# Tuning an antibody against CopZ, change by change

CopZ is a copper chaperone, a small protein that ferries copper ions to partner proteins.

Target sequence: MTAETDTPQTTDSCCSPAGSCHGGAADVRIEPTAQTTAVYEVKGMTCGHCEGAVSSEIAEIAGVTSVEAVAATGQVTVTSEAPLTEEAVRAAVDEAGYELVGRTA

Starting antibody Fv: VH: EVQLVQSGAEVKKPGSSVKVSCKASGYTFTGNIMHWVRQAPGQGLEWIGEIFVRSSRTNYNQKFKDRATLTVDKSTSTAYMELSSLRSEDTAVYYCAREIRVFLEGFAIDIWGQGTLVTVSS VL: DIQMTQSPSSVSASVGDRVTITCKASQGVGYNLAWYQQKPGKSPKLLIYAGNNRGSGVPSRFSDSGSGTDFTLTISSLQPEDFATYFCQQLHDYPFTFGGGTKVEIK

The two are predicted to dock like this:
């Protein structure tokens, strides 16, 4: 069971200004598949092109639904249908020409 | 041997479009990024954009974003650049060029096609 | 856009001369700079990228120094085949802009 549901887009729009979503039945979260989000640290990204290269290779891993790479922090946020193996992520990052330091979240 | 072979010269009227092809051989096409650069006669080089061959993700110089379209055909290892709404100032040699990524050392644009002259005149 | 300013725009030199070409970026680009050689009617050829990495088959007489905003390409002993136009390109941020070029001519 890989229910990782805490996304940055939590539910302030369907509920009170406090950001918690209590809109009763309207606060039911229905995702098309079980989604997980992981954050990785990647060494060597120095520019927006580097972000694109890493994002592109990780996006090709089966089950990946979104990738956000941020060169300024070295962080890469990956959302997928199921947890990815570290081996798969490392292979993608290596293919892009960078180094996976590890997972930070 | 790594090669990028481009389509032949074209003469176009203002307002029309041109599509330049770039056939790659001698390397794994899908594992790389293709850039497009142009050079007006007697002038410097101008970056048009890039395409990530595997994903088809593109980044454009904003100057060209509304008129340039980069695509790839993975089955034929061919990249394409289409430029629409042509004007006389679009007269240039258009190059495709391969990017290589060097592990932890950055990247370079190492192999260039022979160039395709596009002339826009009435 | 990061503007790349190359100087000089041309230089007259003799075989055996030491030639230096400078490239200034309007913003820091770290080591993300490439140098190209272009002969008339030909496509550019990669010389140096990412600081001090020479492209395939590029002779050791070509070298680069600098980082951030100021870069220098040096040809330590000019050869007959080196008469060409040279361009820098920053590869730090979109769009990947080129310098205006430096033509190296026979004196």
């Amino acid at each position: 069971m890989t229910a990782e549901t805490d996304t940055p887009q939590t539910t302030d729009s369907c509920c009170s200004p406090a950001g918690s979503c209590h809109g009763g039945a309207a606060d039911v979260r229905i995702e098309p598949t079980a989604q997980t989000t992981a954050v990785y640290e990647v060494k060597g990204m120095t520019c927006g092109h580097c972000e694109g290269a890493v994002s592109s290779e990780i996006a090709e891993i089966a089950g990946v639904t979104s990738v956000e790479a941020v060169a300024a922090t070295g962080q890469v946020t990956v959302t997928s249908e199921a947890p990815l193996t570290e081996e798969a992520v490392r292979a993608a990052v290596d293919e892009a020409g960078y180094e996976l330091v590890g997972r930070t979240a | 041997e790594v090669q990028l072979v481009q389509s032949g010269a074209e003469v176009k009227k203002p307002g029309s479009s041109v599509k330049v092809s770039c056939k790659a051989s001698g390397y794994t096409f899908t594992g790389n990024i293709m850039h497009w650069v142009r050079q007006a006669p007697g002038q410097g080089l101008e970056w048009i954009g890039e395409i990530f061959v595997r994903s088809s993700r593109t980044n454009y110089n904003q100057k060209f974003k509304d008129r340039a379209t980069l695509t790839v055909d993975k089955s034929t290892s061919t990249a394409y650049m289409e430029l629409s709404s042509l004007r006389s100032e679009d007269t240039a040699v258009y190059y495709c060029a391969r990017e290589i990524r060097v592990f932890l050392e950055g990247f370079a644009i190492d192999i260039w096609g022979q160039g395709t002259l596009v002339t826009v005149s009435s | 856009d990061i503007q790349m300013t190359q100087s000089p725009s041309s230089v007259s030199a003799s075989v055996g001369d030491r030639v230096t070409i400078t490239c200034k970026a309007s913003q820091g680009v770290g080591y993300n700079l490439a140098w190209y050689q272009q002969k008339p009617g030909k496509s550019p050829k990669l010389l140096i990228y990412a600081g001090n990495n020479r492209g395939s088959g590029v002779p050791s007489r070509f070298s680069d120094s600098g980082s951030g905003t100021d870069f220098t390409l040096t040809i330590s002993s000019l050869q007959p085949e080196d008469f060409a136009t040279y361009f820098c390109q920053q590869l730090h941020d979109y769009p990947f802009t080129f310098g205006g070029g430096t033509k190296v001519e026979i004196k």

The site takes in a loop carrying Thr46 and Cys47, a helical stretch from Gly48 to Glu60, and a patch from Asp94 to Tyr98. Target residues have no prefix, while H: and L: mark the antibody's heavy and light chains, each numbered sequentially.

Every structure and binding outcome here comes from a computational model, not from measurement. Each mutant is made from the running best and compared with it.

## H:Glu99→Lys

The starting antibody has no reliable docked position, so the partners of this CDR-H3 glutamate are unknown. Once lysine is introduced, the antibody becomes a weaker predicted binder. It still cannot be placed reliably, leaving no contacts to explain why. The start remains the running best.

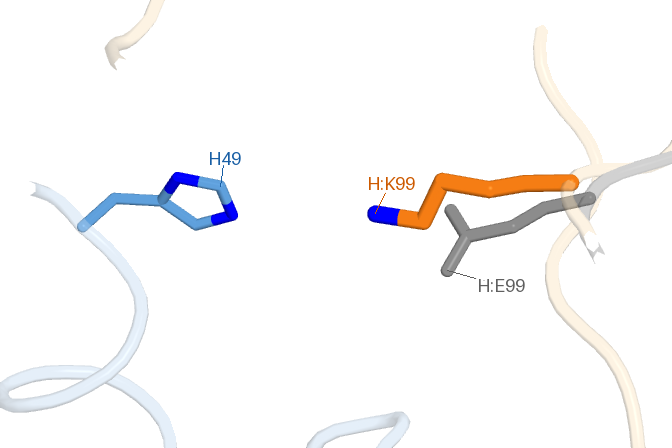
H:Glu99→Lys near His49, with the old binder overlaid on the new pose, the old side chain gray, the new one orange and target residues blue. Only one of the repeated predictions is pictured each time, with dashes for its possible hydrogen bonds; the text follows the consensus of the predictions, so the two can differ.

## L:Asn32→Tyr

This CDR-L1 asparagine likewise has no known partners. The tyrosine mutant shows improved predicted binding and becomes the running best. The antibody now settles into a pose, but the tyrosine makes no consistent contact that would explain the gain.

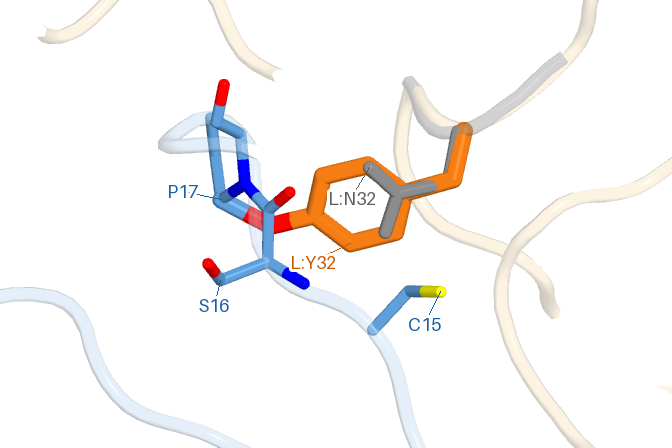
L:Asn32→Tyr with Cys15, Ser16 and Pro17, the old binder overlaid on the new pose.

## H:Glu50→Leu, H:Arg57→Met, H:Phe103→Lys and H:Glu105→Gln

In CDR-H2, H:Glu50 hydrogen-bonds to His49, and H:Arg57 grazes the helix from Glu51 to Ser56. In CDR-H3, H:Phe103 rests on Asp94 and Gly97, while H:Glu105 has no regular partner. On this prediction, the four changes make binding stronger, and all are carried forward.

The pose shifts. H:Leu50 lies against His49, H:Met57 meets Gly52, and H:Gln105 stays unengaged. H:Lys103 touches Gly97 and forms a salt bridge with Asp94. Elsewhere, H:Arg54 reaches Glu57 and pairs with Glu95, and L:Tyr32 meets Cys47. Better charge matching with the acidic patch may help, though no single change can take the credit.

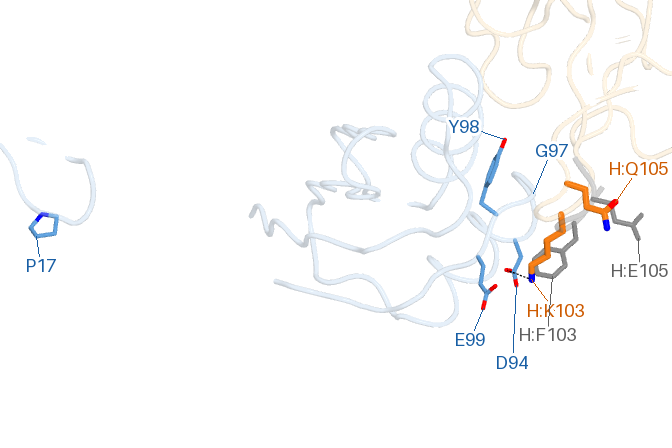
H:Phe103→Lys and H:Glu105→Gln with target residues including Asp94, Gly97 and Tyr98.

## H:Ile109→Leu

This CDR-H3 isoleucine has no lasting contact with CopZ. If it becomes leucine, the antibody is expected to bind worse, so isoleucine stays. Leucine also finds no partner, while H:Ile33 gains His49 and L:Tyr32 loses Cys47. The different branching may act indirectly, through loop shape.

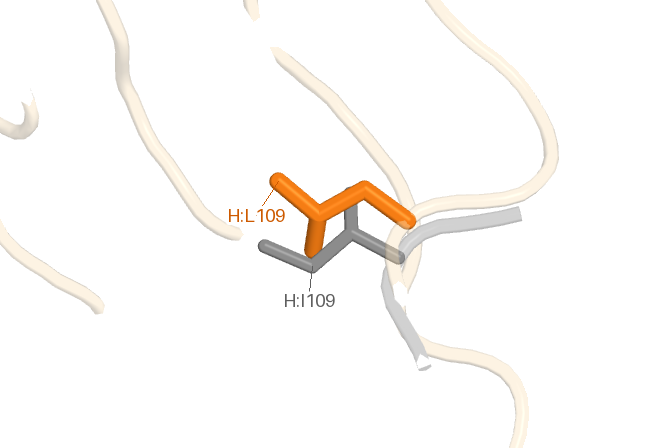
H:Ile109→Leu, with no target residue near enough to draw.

## H:Lys103→Asn

The lysine pairs with Asp94 and touches Gly97. Once asparagine replaces it, the antibody becomes a weaker binder in the model, and the change is dropped.

Asparagine holds neither contact, and the pose moves. New contacts form with Thr46, Cys50 and Ser55, but H:Leu50 leaves His49, H:Arg54 stops packing against Glu57, and H:Leu104 loses its backbone hydrogen bond to Gly97. A short, neutral side chain probably cannot tether the loop to Asp94.

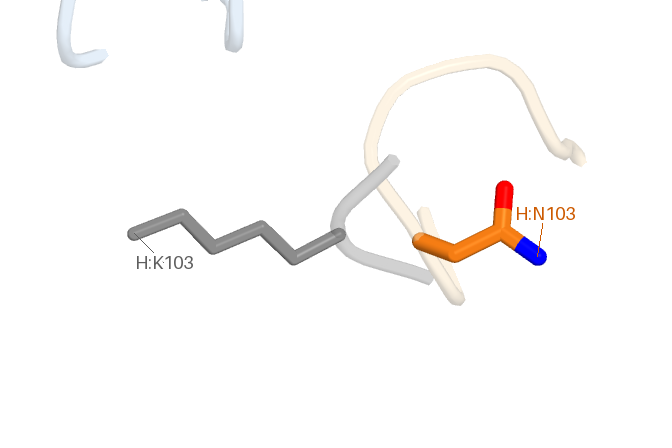
H:Lys103→Asn, with the old binder overlaid on the new pose and no target residue near enough to draw.

## H:Arg101→His

This CDR-H3 arginine forms a salt bridge with Glu57, rests on Ala96 and hydrogen-bonds to that alanine's backbone. The histidine mutant shows reduced predicted binding and is set aside.

Histidine keeps the hydrogen bond and touches Gly97 and Tyr98, but among other rearrangements, both the Glu57 bridge and the one from H:Lys103 to Asp94 disappear. Shorter and mostly uncharged, histidine likely suits these acidic surroundings less well.

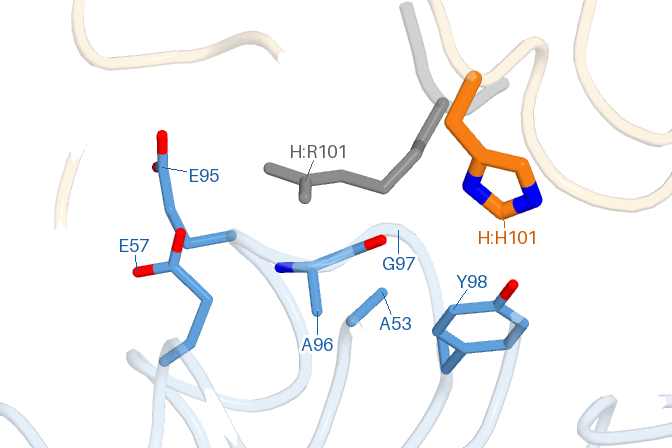
H:Arg101→His with target residues including Glu57, Ala96, Gly97 and Tyr98.

## L:Phe96→Met

This CDR-L3 phenylalanine sits against His49. On this prediction, methionine makes binding much stronger, giving a new running best.

Methionine also touches His49, and the contact differences lie elsewhere. H:Phe107 and L:His92 gain Cys47, and L:His92 hydrogen-bonds to the Thr46 backbone, while CDR-H2 gives up some packing against His49, Gly52 and Glu57. A flexible, nonpolar chain in place of a rigid ring may let the antibody settle closer to the Cys47 loop.

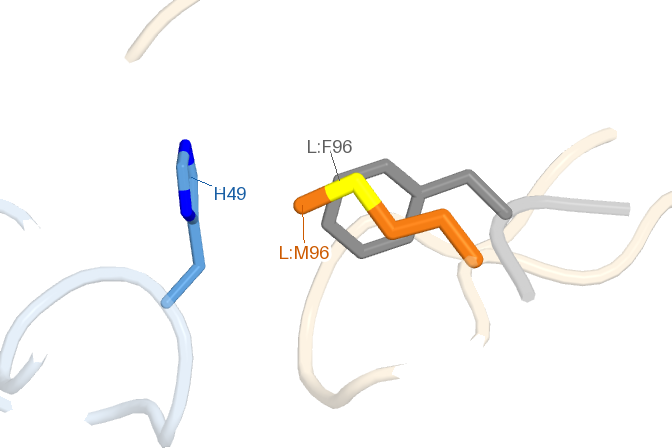
L:Phe96→Met beside His49.

## H:Ser55→Leu, H:Thr58→Ile, L:Tyr94→Gln and L:Met96→Thr

In CDR-H2, H:Ser55 hydrogen-bonds to Ser56 and touches Glu60, while H:Thr58 has no stable partner. In CDR-L3, both residues lie against His49, and the tyrosine also hydrogen-bonds to it. If these changes are made, the antibody is expected to bind far worse, so none is kept.

H:Leu55 trades the hydrogen bond for packing against Ser56 and Ala59, and H:Ile58 remains unengaged. L:Gln94 keeps only the hydrogen bond, while L:Thr96 and H:Phe52 lose His49. The H:Arg54 bridge to Glu95 and the L:Asp93 bond to Gly48 also go. Thinner packing around His49 is a plausible cause, but the changes cannot be separated.

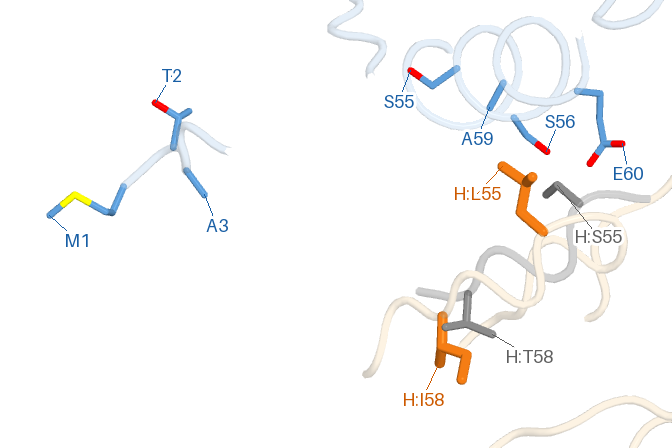
H:Ser55→Leu and H:Thr58→Ile with target residues including Ser56, Ala59 and Glu60.

## L:Met96→Asn

Here the methionine against His49 changes alone. With asparagine in place, the antibody becomes a weaker predicted binder, so methionine stays. Asparagine loses His49, although H:Phe107 picks up Cys50. It is probably too short and polar to fill the space.

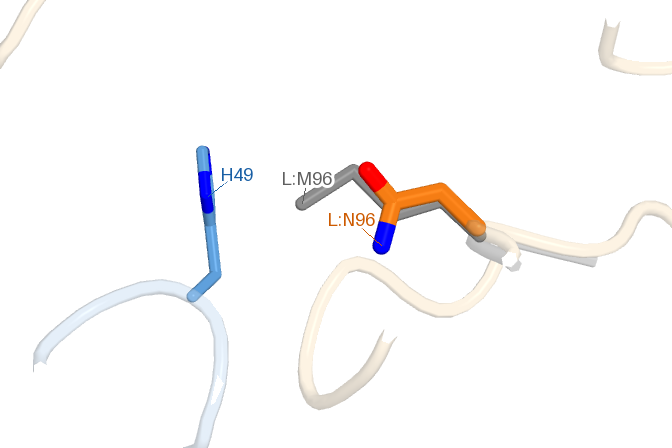
L:Met96→Asn near His49.

## L:Tyr32→His

In the running best, this tyrosine hydrogen-bonds to Thr46 and covers Thr46, Cys47 and Cys50. The histidine mutant shows reduced binding in the model and is discarded. It retains the Thr46 and Cys47 interactions but misses Cys50, suggesting that the larger ring's reach matters.

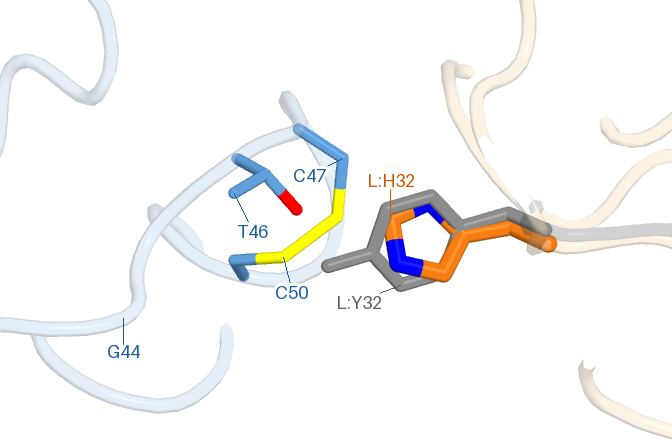
L:Tyr32→His with Gly44, Thr46, Cys47 and Cys50.

## H:Met57→Asn, H:Glu99→Gln, H:Arg101→Tyr and L:Leu91→Glu

H:Met57 now touches Ser56, H:Glu99 packs and hydrogen-bonds with His49, and H:Arg101 rests on Ala96. L:Leu91, in CDR-L3, only brushes Cys47 and His49. On this prediction, the combination makes binding much weaker, and the running best stands.

No dependable pose remains, so contacts cannot identify a cause. Rearranging charges so near His49 may contribute.

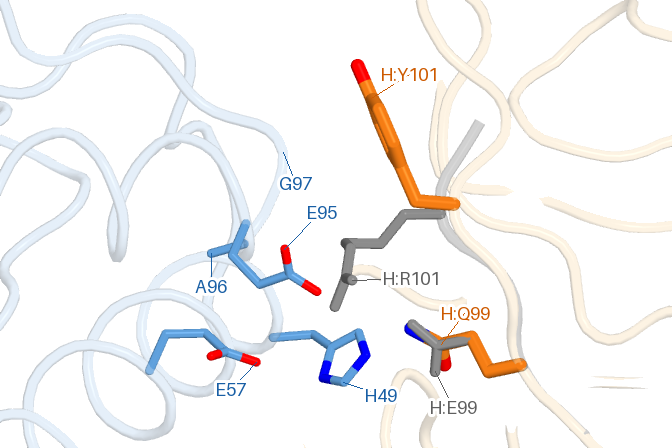
H:Arg101→Tyr and H:Glu99→Gln overlaid on the earlier pose, with target residues including His49, Glu57 and Ala96.

## H:Phe52→Leu

This CDR-H2 ring spans His49, Gly52, Ala53 and Ser56. If it becomes leucine, the antibody is expected to bind far worse, so phenylalanine stays.

Leucine reaches only Ala53 and Ser56, and a backbone hydrogen bond gained between H:Leu104 and Gly97 does not compensate. The small glycine and alanine likely leave a flat helix face that a broad ring covers better.

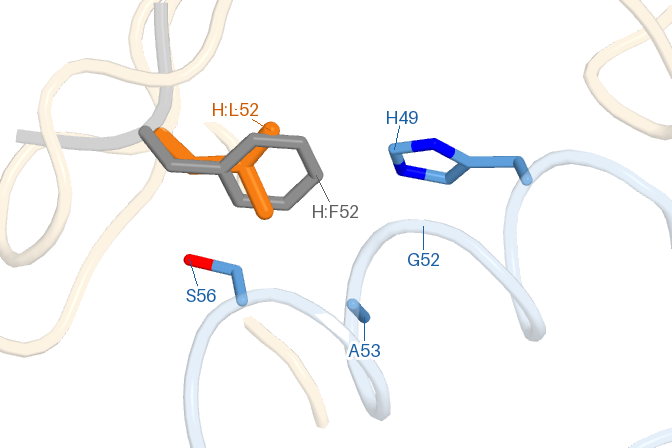
H:Phe52→Leu with His49, Gly52, Ala53 and Ser56.

## H:Glu99→Ser

The glutamate lies against His49 and hydrogen-bonds to it. Once serine is introduced, the antibody becomes a far weaker predicted binder, and the change is dropped. The mutant cannot be docked with confidence. Together with the lysine result, this suggests that both length and negative charge matter here.

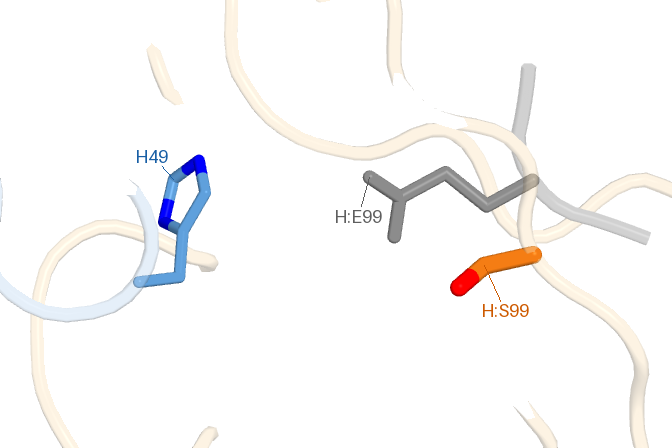
H:Glu99→Ser near His49.

## L:Asp93→Glu

This CDR-L3 aspartate hydrogen-bonds to the Gly48 backbone. The glutamate mutant shows roughly unchanged predicted binding, and the running best keeps aspartate.

Glutamate loses the bond, but H:Lys103 touches the target's Glu99, and H:Leu104 gains Tyr98 and a backbone hydrogen bond with Gly97. These gains may offset the loss.

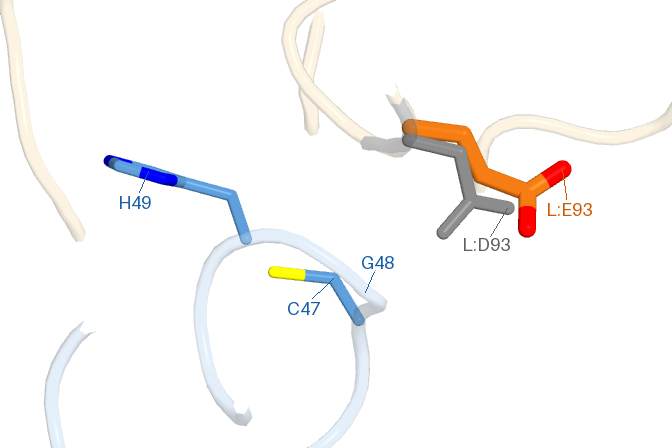
L:Asp93→Glu with Cys47, Gly48 and His49.

## H:Phe107→Tyr

This CDR-H3 ring sits against Cys47 and His49. On this prediction, tyrosine makes binding weaker, so it is not adopted. Its partners are the same, leaving the drop unexplained by contacts. Burying the added hydroxyl could carry a cost.

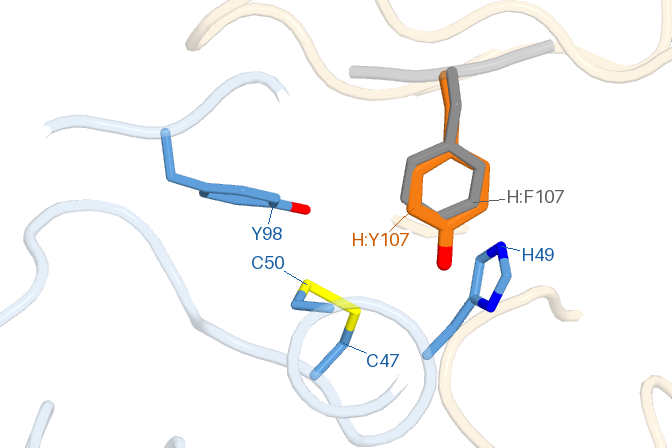
H:Phe107→Tyr with Cys47, His49, Cys50 and Tyr98.

## H:Leu50→Ser, H:Phe52→Thr, L:Tyr32→His and L:Tyr94→Leu

H:Leu50 skims His49, H:Phe52 covers the helix, L:Tyr32 holds Thr46, Cys47 and Cys50, and L:Tyr94 packs and hydrogen-bonds with His49. If all four change, the antibody is expected to bind far worse, and the mutant is rejected.

No trustworthy pose emerges. Losing so much aromatic surface is a likely reason, consistent with the single changes at H:Phe52 and L:Tyr32.

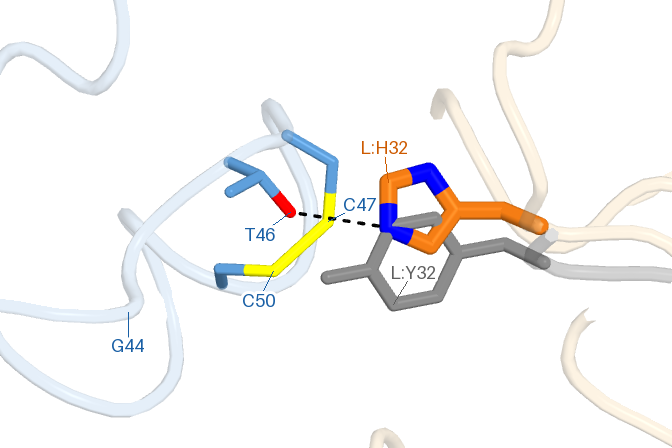
L:Tyr32→His in the combined mutant, with Gly44, Thr46, Cys47 and Cys50.

## The final design

The overall best is the L:Phe96→Met mutant, which also carries L:Asn32→Tyr, H:Glu50→Leu, H:Arg57→Met, H:Phe103→Lys and H:Glu105→Gln. It is predicted to bind far better than the start, with a confidently modelled interface.

Final sequence: VH: EVQLVQSGAEVKKPGSSVKVSCKASGYTFTGNIMHWVRQAPGQGLEWIGLIFVRSSMTNYNQKFKDRATLTVDKSTSTAYMELSSLRSEDTAVYYCAREIRVKLQGFAIDIWGQGTLVTVSS VL: DIQMTQSPSSVSASVGDRVTITCKASQGVGYYLAWYQQKPGKSPKLLIYAGNNRGSGVPSRFSDSGSGTDFTLTISSLQPEDFATYFCQQLHDYPMTFGGGTKVEIK

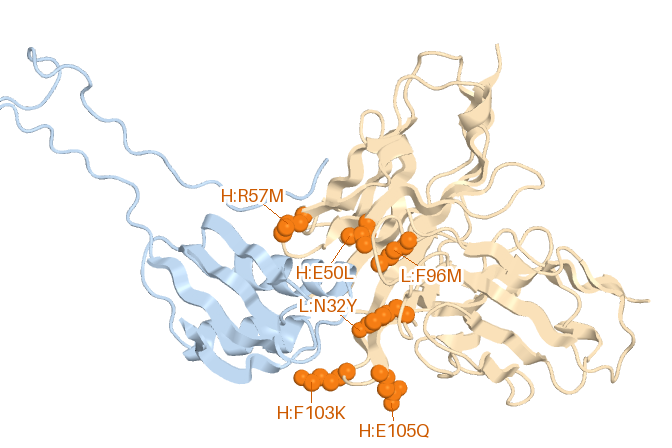
The final complex, with CopZ pale blue, the antibody pale orange and side chains that differ from the start as orange spheres.

## What CopZ wants from a binder

The predictions favor surrounding His49. That means a long acidic side chain at H:Glu99, a broad ring at H:Phe52, a flexible nonpolar chain at L:Met96 and a ring without a hydroxyl at H:Phe107. L:Tyr94 adds packing and a hydrogen bond, though it is never changed alone. Next door, the large ring of L:Tyr32 covers Thr46, Cys47 and Cys50, while L:His92 hydrogen-bonds to the target backbone.

Toward the acidic side, the predictions favor long, positive side chains. H:Arg54 pairs with Glu57 and Glu95. H:Arg101 and H:Lys103 outperform histidine and asparagine respectively, although their earlier salt bridges are absent from the final interface.

The changes to avoid, on these predictions, are shrinking the contact rings at H:Phe52 and L:Tyr32, putting short polar residues at L:Met96 and removing the acid at H:Glu99. Even a conservative swap without direct contact, such as H:Ile109→Leu, can cost predicted affinity.